# Side-chain changes in a nanobody designed against a grapevine Copia-like protein

The target is a retrotransposon Copia-like N-terminal domain-containing protein from Vitis vinifera, possibly one domain of it, with this sequence: MAFSSSASSNVIFAPPNIGHLVSIKLSDTNYLIWSSQIVLVLKSHDLMGFVDGFEPCPSKSLDGSLNPAYILWNKKDQCVLSWINATLSDKVLASVYGITSAREVWSSLANKFASQSRTRVHHLKRKL

The starting binder is a nanobody (VHH) of 112 residues: EVQLVESGGGLVQAGGSLRLSCVASGIDLEDNILAWYRQPPGNERDWVATIREDRTKYADSVKGRFTVSRDNAKNTLYLQMNSLEPEDTATYYCWDNDNEIWGQGTLVTVSS

Backbone model:
């Protein structure tokens, strides 16, 4: 669903079970394959913006009250975060402990595996 | 040295237009995810618009009035602001998401 995160959207995101779409868990040796599968799932649900920065977090407050756009954004962000965490091996999950946004976990994982030259080159080409 | 420098801010009457520019030096903006944010007086910084290649996205409060664009040859990000309202009064900042760099800001004041 391609509409913005505004409260006027009737798009209530009900998270699907991604176990059928992402069968591997991220480990030291498979970042490229893992990330390509996650990217495909995120793009198919129009959620890639939550990890690449294209869908930034709105202000939490609007005129002294909770912003409805933030509420919807946060639901989607936490869904993406839960998907990413569910696809991490125990060792990798421990290394991102305490991170509470999808963008930050995604960046942390990219940086951790960017010391591998193949992963770093792929990441730079996607950004270019 | 790496920096982003905004310009084009100023005082404008409600209903008017301004175009903001953000010029990068020391980095290349091409293919980056770039954004405009604004900080109204006494409030937190709030997202306005994002651009990557030909794709754009806007906050609901500015949709239809603001247009983000860029000129890769000039290494410059733009924000065309039309039909300005007093609520658009803020310091506007450009953001390069890929390099995680903020500009220094340009003040826009919309008077009634």

The site lies in the target's stretch from Asp46 to Asn67, which is mostly loop, together with Arg103 on a helix. It offers an aromatic ring at Phe54, acidic side chains at Asp52 and Glu55, and a positive charge at Arg103. Nanobody residues are numbered sequentially, not by an antibody scheme.

In the starting complex, the binder's Ile33 (CDR1) and Thr50, Arg52, Arg55 and Lys57 (CDR2) all pack against target Phe54. Arg52 and Lys57 also form salt bridges with target Asp52 and Glu55, respectively. From the binder's framework, Asp46 hydrogen-bonds to target Ser59 and Trp47 rests on target Pro56. Asn97, in CDR3, hydrogen-bonds to target Arg103 and the backbone of Asp52.

All structures and binding changes described here are model predictions, not experimental observations. Each step makes one change to the reference, the best design up to that point, and is compared with it.

## Step 1: R55Y

R55Y, in CDR2, is predicted to be harmful. The binder's Arg55 lies against target Phe54, whereas the tyrosine variant cannot be placed on the target with confidence. Tyrosine could in principle pack against phenylalanine, but a flexible, positive side chain may be better suited to a ring flanked by acidic residues. Arg55 is retained.

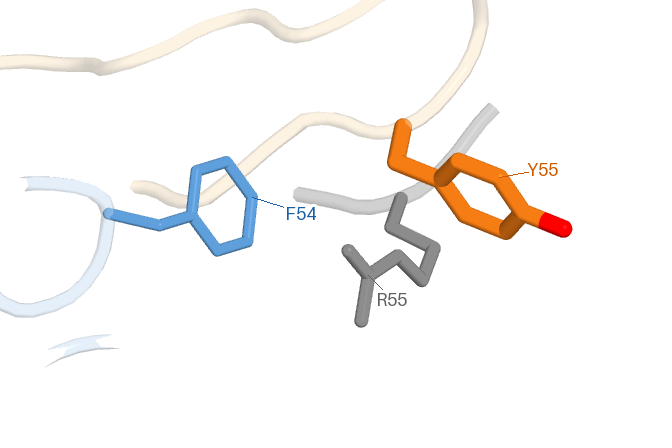
R55Y beside target Phe54, with the old side chain in gray, the new one in orange and the target in blue. Here and below, any dashes link polar atoms that lie close in one sampled model; the description keeps to bonds found in a majority of the models.

## Step 2: I33Q

With I33Q, in CDR1, predicted binding is improved. The binder's Ile33 packs against target Asp52, Gly53 and Phe54. Glutamine keeps the contact with Phe54 and adds a hydrogen bond to the backbone of Gly53, which a hydrocarbon side chain cannot make.

The pose also shifts. The binder's Asn43 gains hydrogen bonds to the side chain and backbone of target Asp63, and the backbone of its Arg45 bonds to target Ser59. Meanwhile, target Asp52 loses its salt bridge with binder Arg52 and its backbone hydrogen bond with binder Asn97. The benefit may therefore come from the new seating as much as from the glutamine's own bond. This variant becomes the reference.

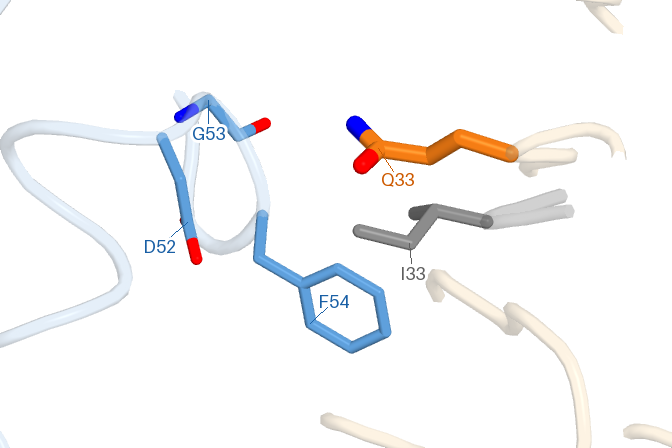
I33Q with target Asp52, Gly53 and Phe54.

## Step 3: K57L

K57L, in CDR2, is predicted to be strongly deleterious. In the reference, the binder's Lys57 packs against target Phe54 and forms salt bridges with the target's Asp46 and Glu55. The leucine variant has no reliable pose. Leucine offers hydrocarbon for the ring but no charge for the two carboxylates, which suggests that packing alone is insufficient here. The lysine stays.

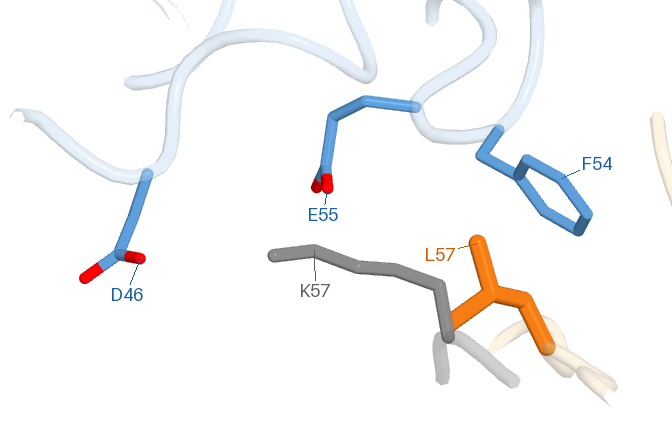
K57L with target Asp46, Phe54 and Glu55.

## Step 4: D28V

D28V leaves predicted binding essentially unchanged. Neither aspartate nor valine at this CDR1 position is in sustained contact with the target, so exchanging a charge for a small hydrophobic group presumably has little to act on. The change is not carried forward.

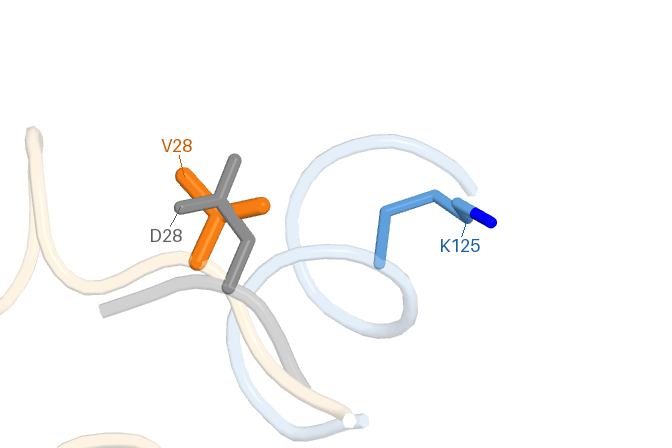
D28V with target Lys125.

## Step 5: D31H

D31H, also in CDR1, is predicted to be neutral. The binder's Asp31 has no lasting partner on the target, and histidine finds none either. Belonging to a CDR does not in itself put a residue in the interface. The reference keeps Asp31.

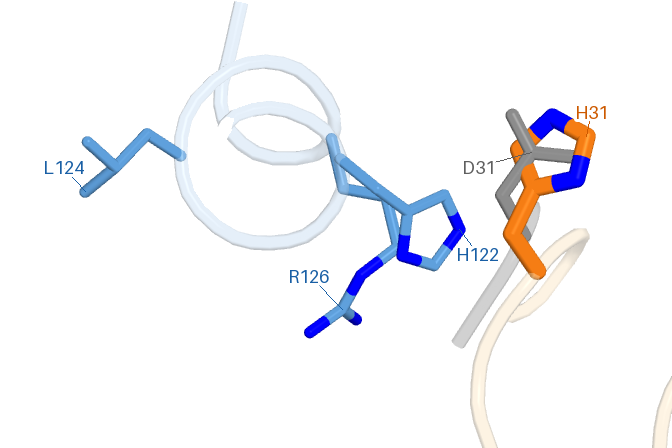
D31H with target His122, Leu124 and Arg126.

## Step 6: Q33H

Predicted binding is greatly reduced by Q33H. The binder's Gln33 bonds to the backbone of target Gly53 while packing against Phe54, but histidine yields no dependable complex. Histidine can also donate a hydrogen bond, so the difficulty may be geometric: its rigid ring has less freedom to bring a donor to the backbone. Gln33 remains.

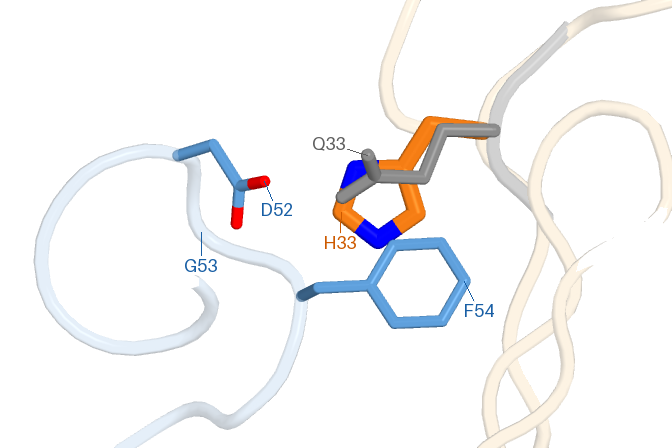
Q33H, with the variant laid onto the reference pose, beside target Asp52, Gly53 and Phe54.

## Step 7: D28Q

D28Q is predicted to be harmless, though it brings no gain. Like the aspartate it replaces, glutamine makes no persistent contact with the target. Acidic, hydrophobic and neutral polar side chains thus perform alike at binder position 28, as expected outside an interface. The reference stands.

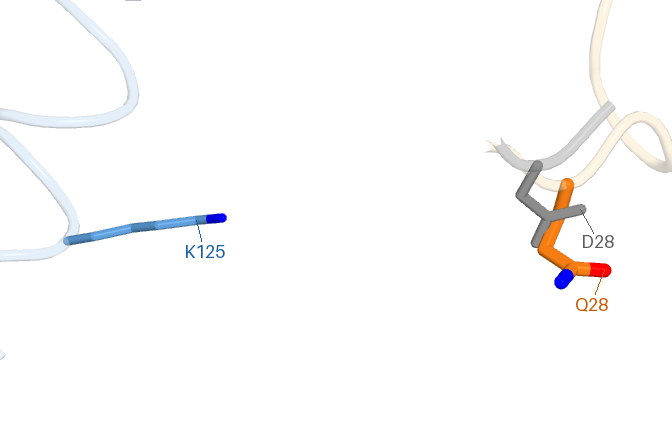
D28Q with target Lys125.

## Step 8: N97Y

N97Y, in CDR3, is predicted to be very harmful. The binder's Asn97 only grazes target Arg103 in the reference, yet with tyrosine the binding mode becomes uncertain. Losing so slight a contact seems unlikely to account for this, and the large ring may simply be hard to accommodate. The change is discarded.

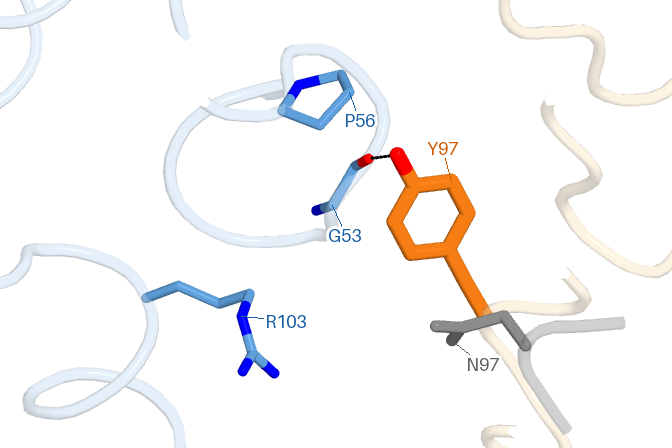
N97Y with target Gly53, Pro56 and Arg103.

## Step 9: E100K

E100K, in CDR3, is predicted to be beneficial. The binder's Glu100 has no consistent contact with the target, and the lysine lies near target Arg103, a pairing of like charges that would ordinarily be unfavorable. The contacts do not explain the gain. The variant, now I33Q+E100K, becomes the reference.

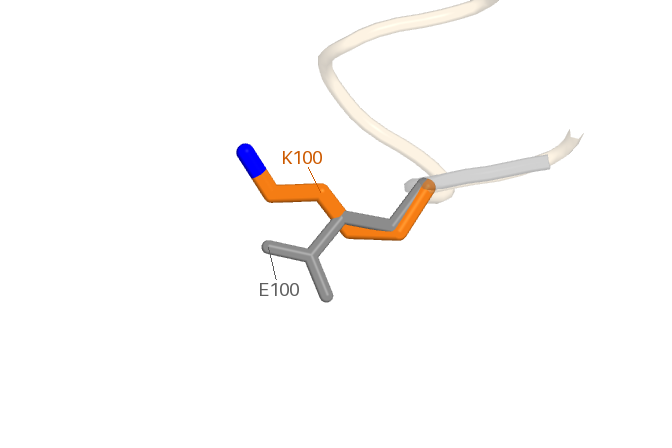
E100K, with the previous binder laid onto the new pose and no target residue near enough to be drawn.

## Step 10: D98Y

With D98Y, predicted binding is sharply reduced. Neither side chain at this CDR3 position engages the target steadily, so the contacts give no reason for the loss. An effect on the shape of the loop is possible but unproven. Asp98 is kept.

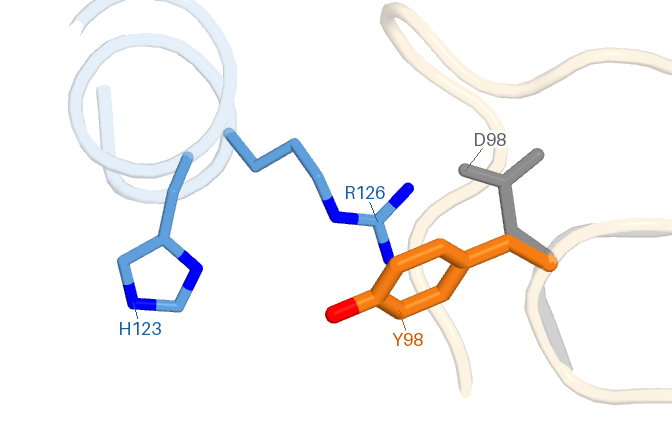
D98Y, with the reference binder laid onto the new pose, alongside target His123 and Arg126.

## Step 11: R55K

R55K is predicted to be strongly deleterious. In this reference the binder's Arg55 both packs against target Phe54 and forms a salt bridge with target Asp52. Lysine keeps the packing but loses the bridge, while binder Lys57 gains packing against target Glu55. Although the charge is conserved, lysine is shorter and lacks the broad guanidinium group, so it may not reach a carboxylate that matters in this setting. The arginine is retained.

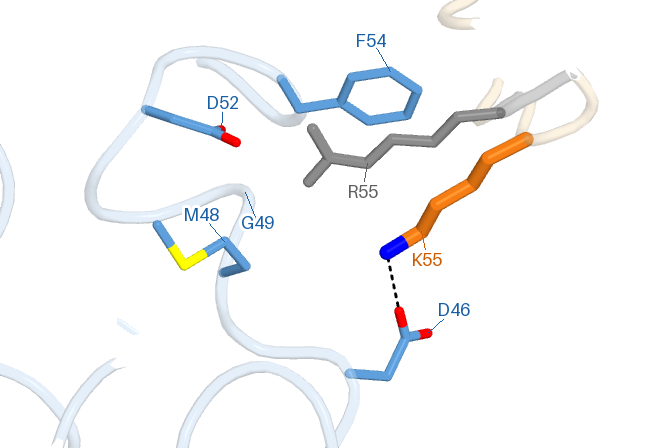
R55K with target Asp46, Met48, Gly49, Asp52 and Phe54.

## Step 12: Q33Y

Q33Y is predicted to be very harmful. Glutamine's hydrogen bond to the backbone of target Gly53 and its packing against Phe54 give way to a complex that cannot be modelled with confidence. Both rings tried at binder position 33 behave this way, whereas isoleucine and glutamine each support a pose. The space beside Phe54 probably suits a non-aromatic side chain, and Gln33 stays.

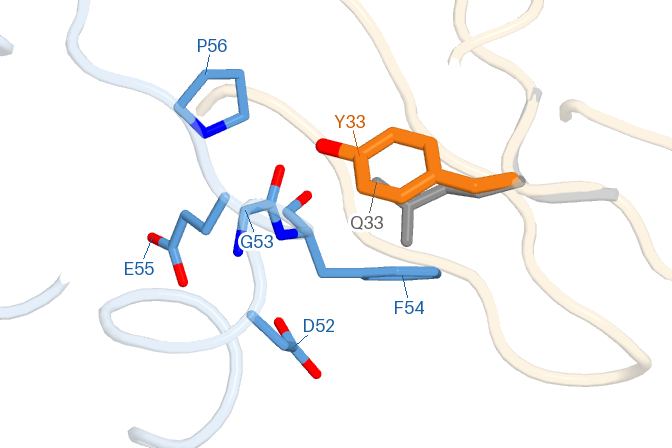
Q33Y, with the variant laid onto the reference pose, beside target Asp52, Gly53, Phe54, Glu55 and Pro56.

## Step 13: N97D

Predicted binding is greatly improved by N97D. The binder's Asn97 has no stable contact in this reference, but aspartate forms a salt bridge with target Arg103. The two side chains are almost the same size, so the change supplies a complementary charge without added bulk.

Elsewhere, the binder's Gln33 gains a hydrogen bond to the backbone of target Asp52, its Asp46 packs against target Ser59, and its Lys57 packs against target Glu55. The backbone bond from binder Arg45 to Ser59 is lost. The new salt bridge plausibly steadies the wider interface. I33Q+N97D+E100K becomes the reference.

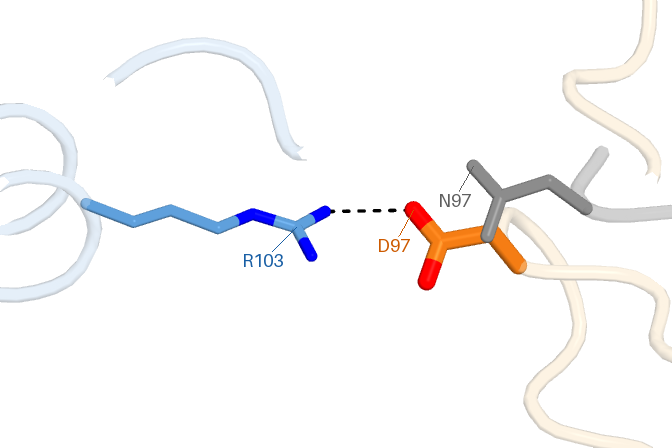
N97D with target Arg103.

## Step 14: R55K

Made on the new reference, R55K is predicted to be neutral. As in step 11, the binder's lysine keeps the packing against target Phe54 and gives up the salt bridge with target Asp52. The two backgrounds differ only by N97D, so the contacts that come with Asp97 may make this bridge dispensable. The cost of a change can depend on the rest of the interface. With nothing gained, Arg55 stays.

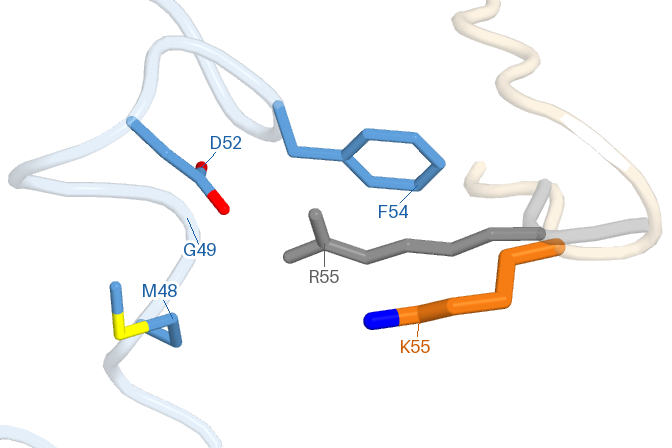
R55K with target Met48, Gly49, Asp52 and Phe54.

## Step 15: T50I

After T50I, in CDR2, predicted binding is about unchanged. The binder's Thr50 packs against target Phe54 and hydrogen-bonds to its backbone. Isoleucine has no hydroxyl for that bond, but packs against both Phe54 and Pro56.

The binder's Glu44 also gains a hydrogen bond to target Ser61, and its Asp46 gains packing against target Pro58. In exchange, binder Trp47 and Lys57 no longer pack against target Glu55, and Lys57 loses its salt bridge with target Asp46. These gains and losses appear to balance, and Thr50 is kept.

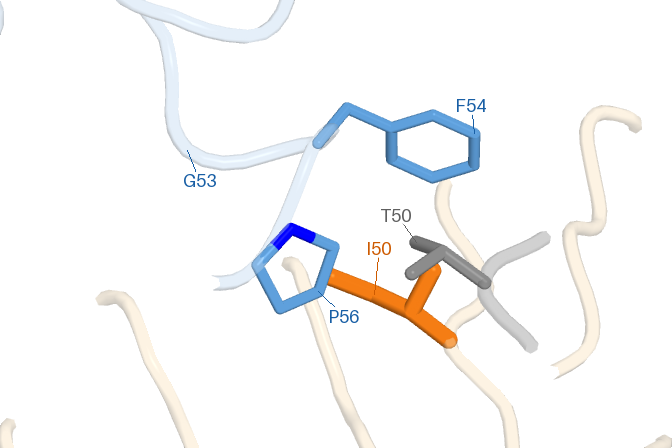
T50I with target Gly53, Phe54 and Pro56.

## Step 16: D97R

D97R is predicted to be severely deleterious. The binder's salt bridge with target Arg103 is replaced by two positive charges close together. Binder Gln33 loses its bond to the backbone of target Asp52, binder Asp46 stops packing against target Ser59, and binder Lys100 is no longer near Arg103. Repulsion and extra bulk probably both contribute, consistent with the results for aspartate and tyrosine at this position. Asp97 is retained.

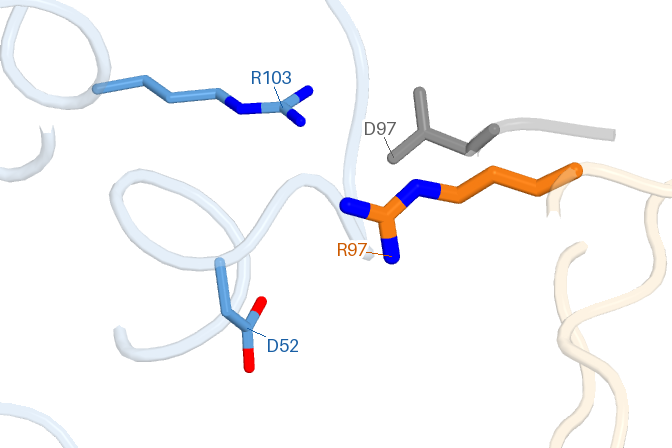
D97R with target Asp52 and Arg103.

## The resulting design

The best design overall is I33Q+N97D+E100K. Its predicted binding is greatly improved over the start, and its interface is modelled with confidence.

Its sequence is: EVQLVESGGGLVQAGGSLRLSCVASGIDLEDNQLAWYRQPPGNERDWVATIREDRTKYADSVKGRFTVSRDNAKNTLYLQMNSLEPEDTATYYCWDDDNKIWGQGTLVTVSS

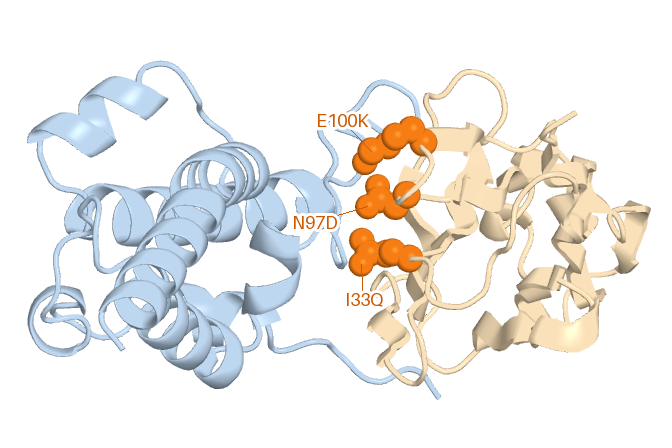
The whole final complex, with the target in pale blue, the binder in pale orange and the side chains that differ from the start as orange spheres.

## What the target wants from a binder

The predictions favor a binder that surrounds target Phe54 while satisfying the polar groups around it. At binder position 33 they favor glutamine, which packs against the ring and bonds to the backbone of target Asp52 and Gly53. Position 57 is best left as lysine, bridging the target's Asp46 and Glu55. Position 55 suits arginine, paired with target Asp52, with lysine tolerated only once Asp97 is present. Position 50 accepts threonine or isoleucine.

Opposite target Arg103, the predictions favor a short acidic side chain at binder position 97. They also prefer lysine to glutamate at position 100, for reasons the contacts do not reveal. The framework residues Asn43, Asp46 and Trp47 extend the interface along the target's loop, and Arg52 adds packing on Phe54, but none of these was varied.

The changes predicted to be harmful, and so best avoided, are histidine or tyrosine at binder position 33, tyrosine at 55, 97 or 98, leucine at 57 and arginine at 97. Positions 28 and 31 tolerate the changes tried but offer no predicted gain.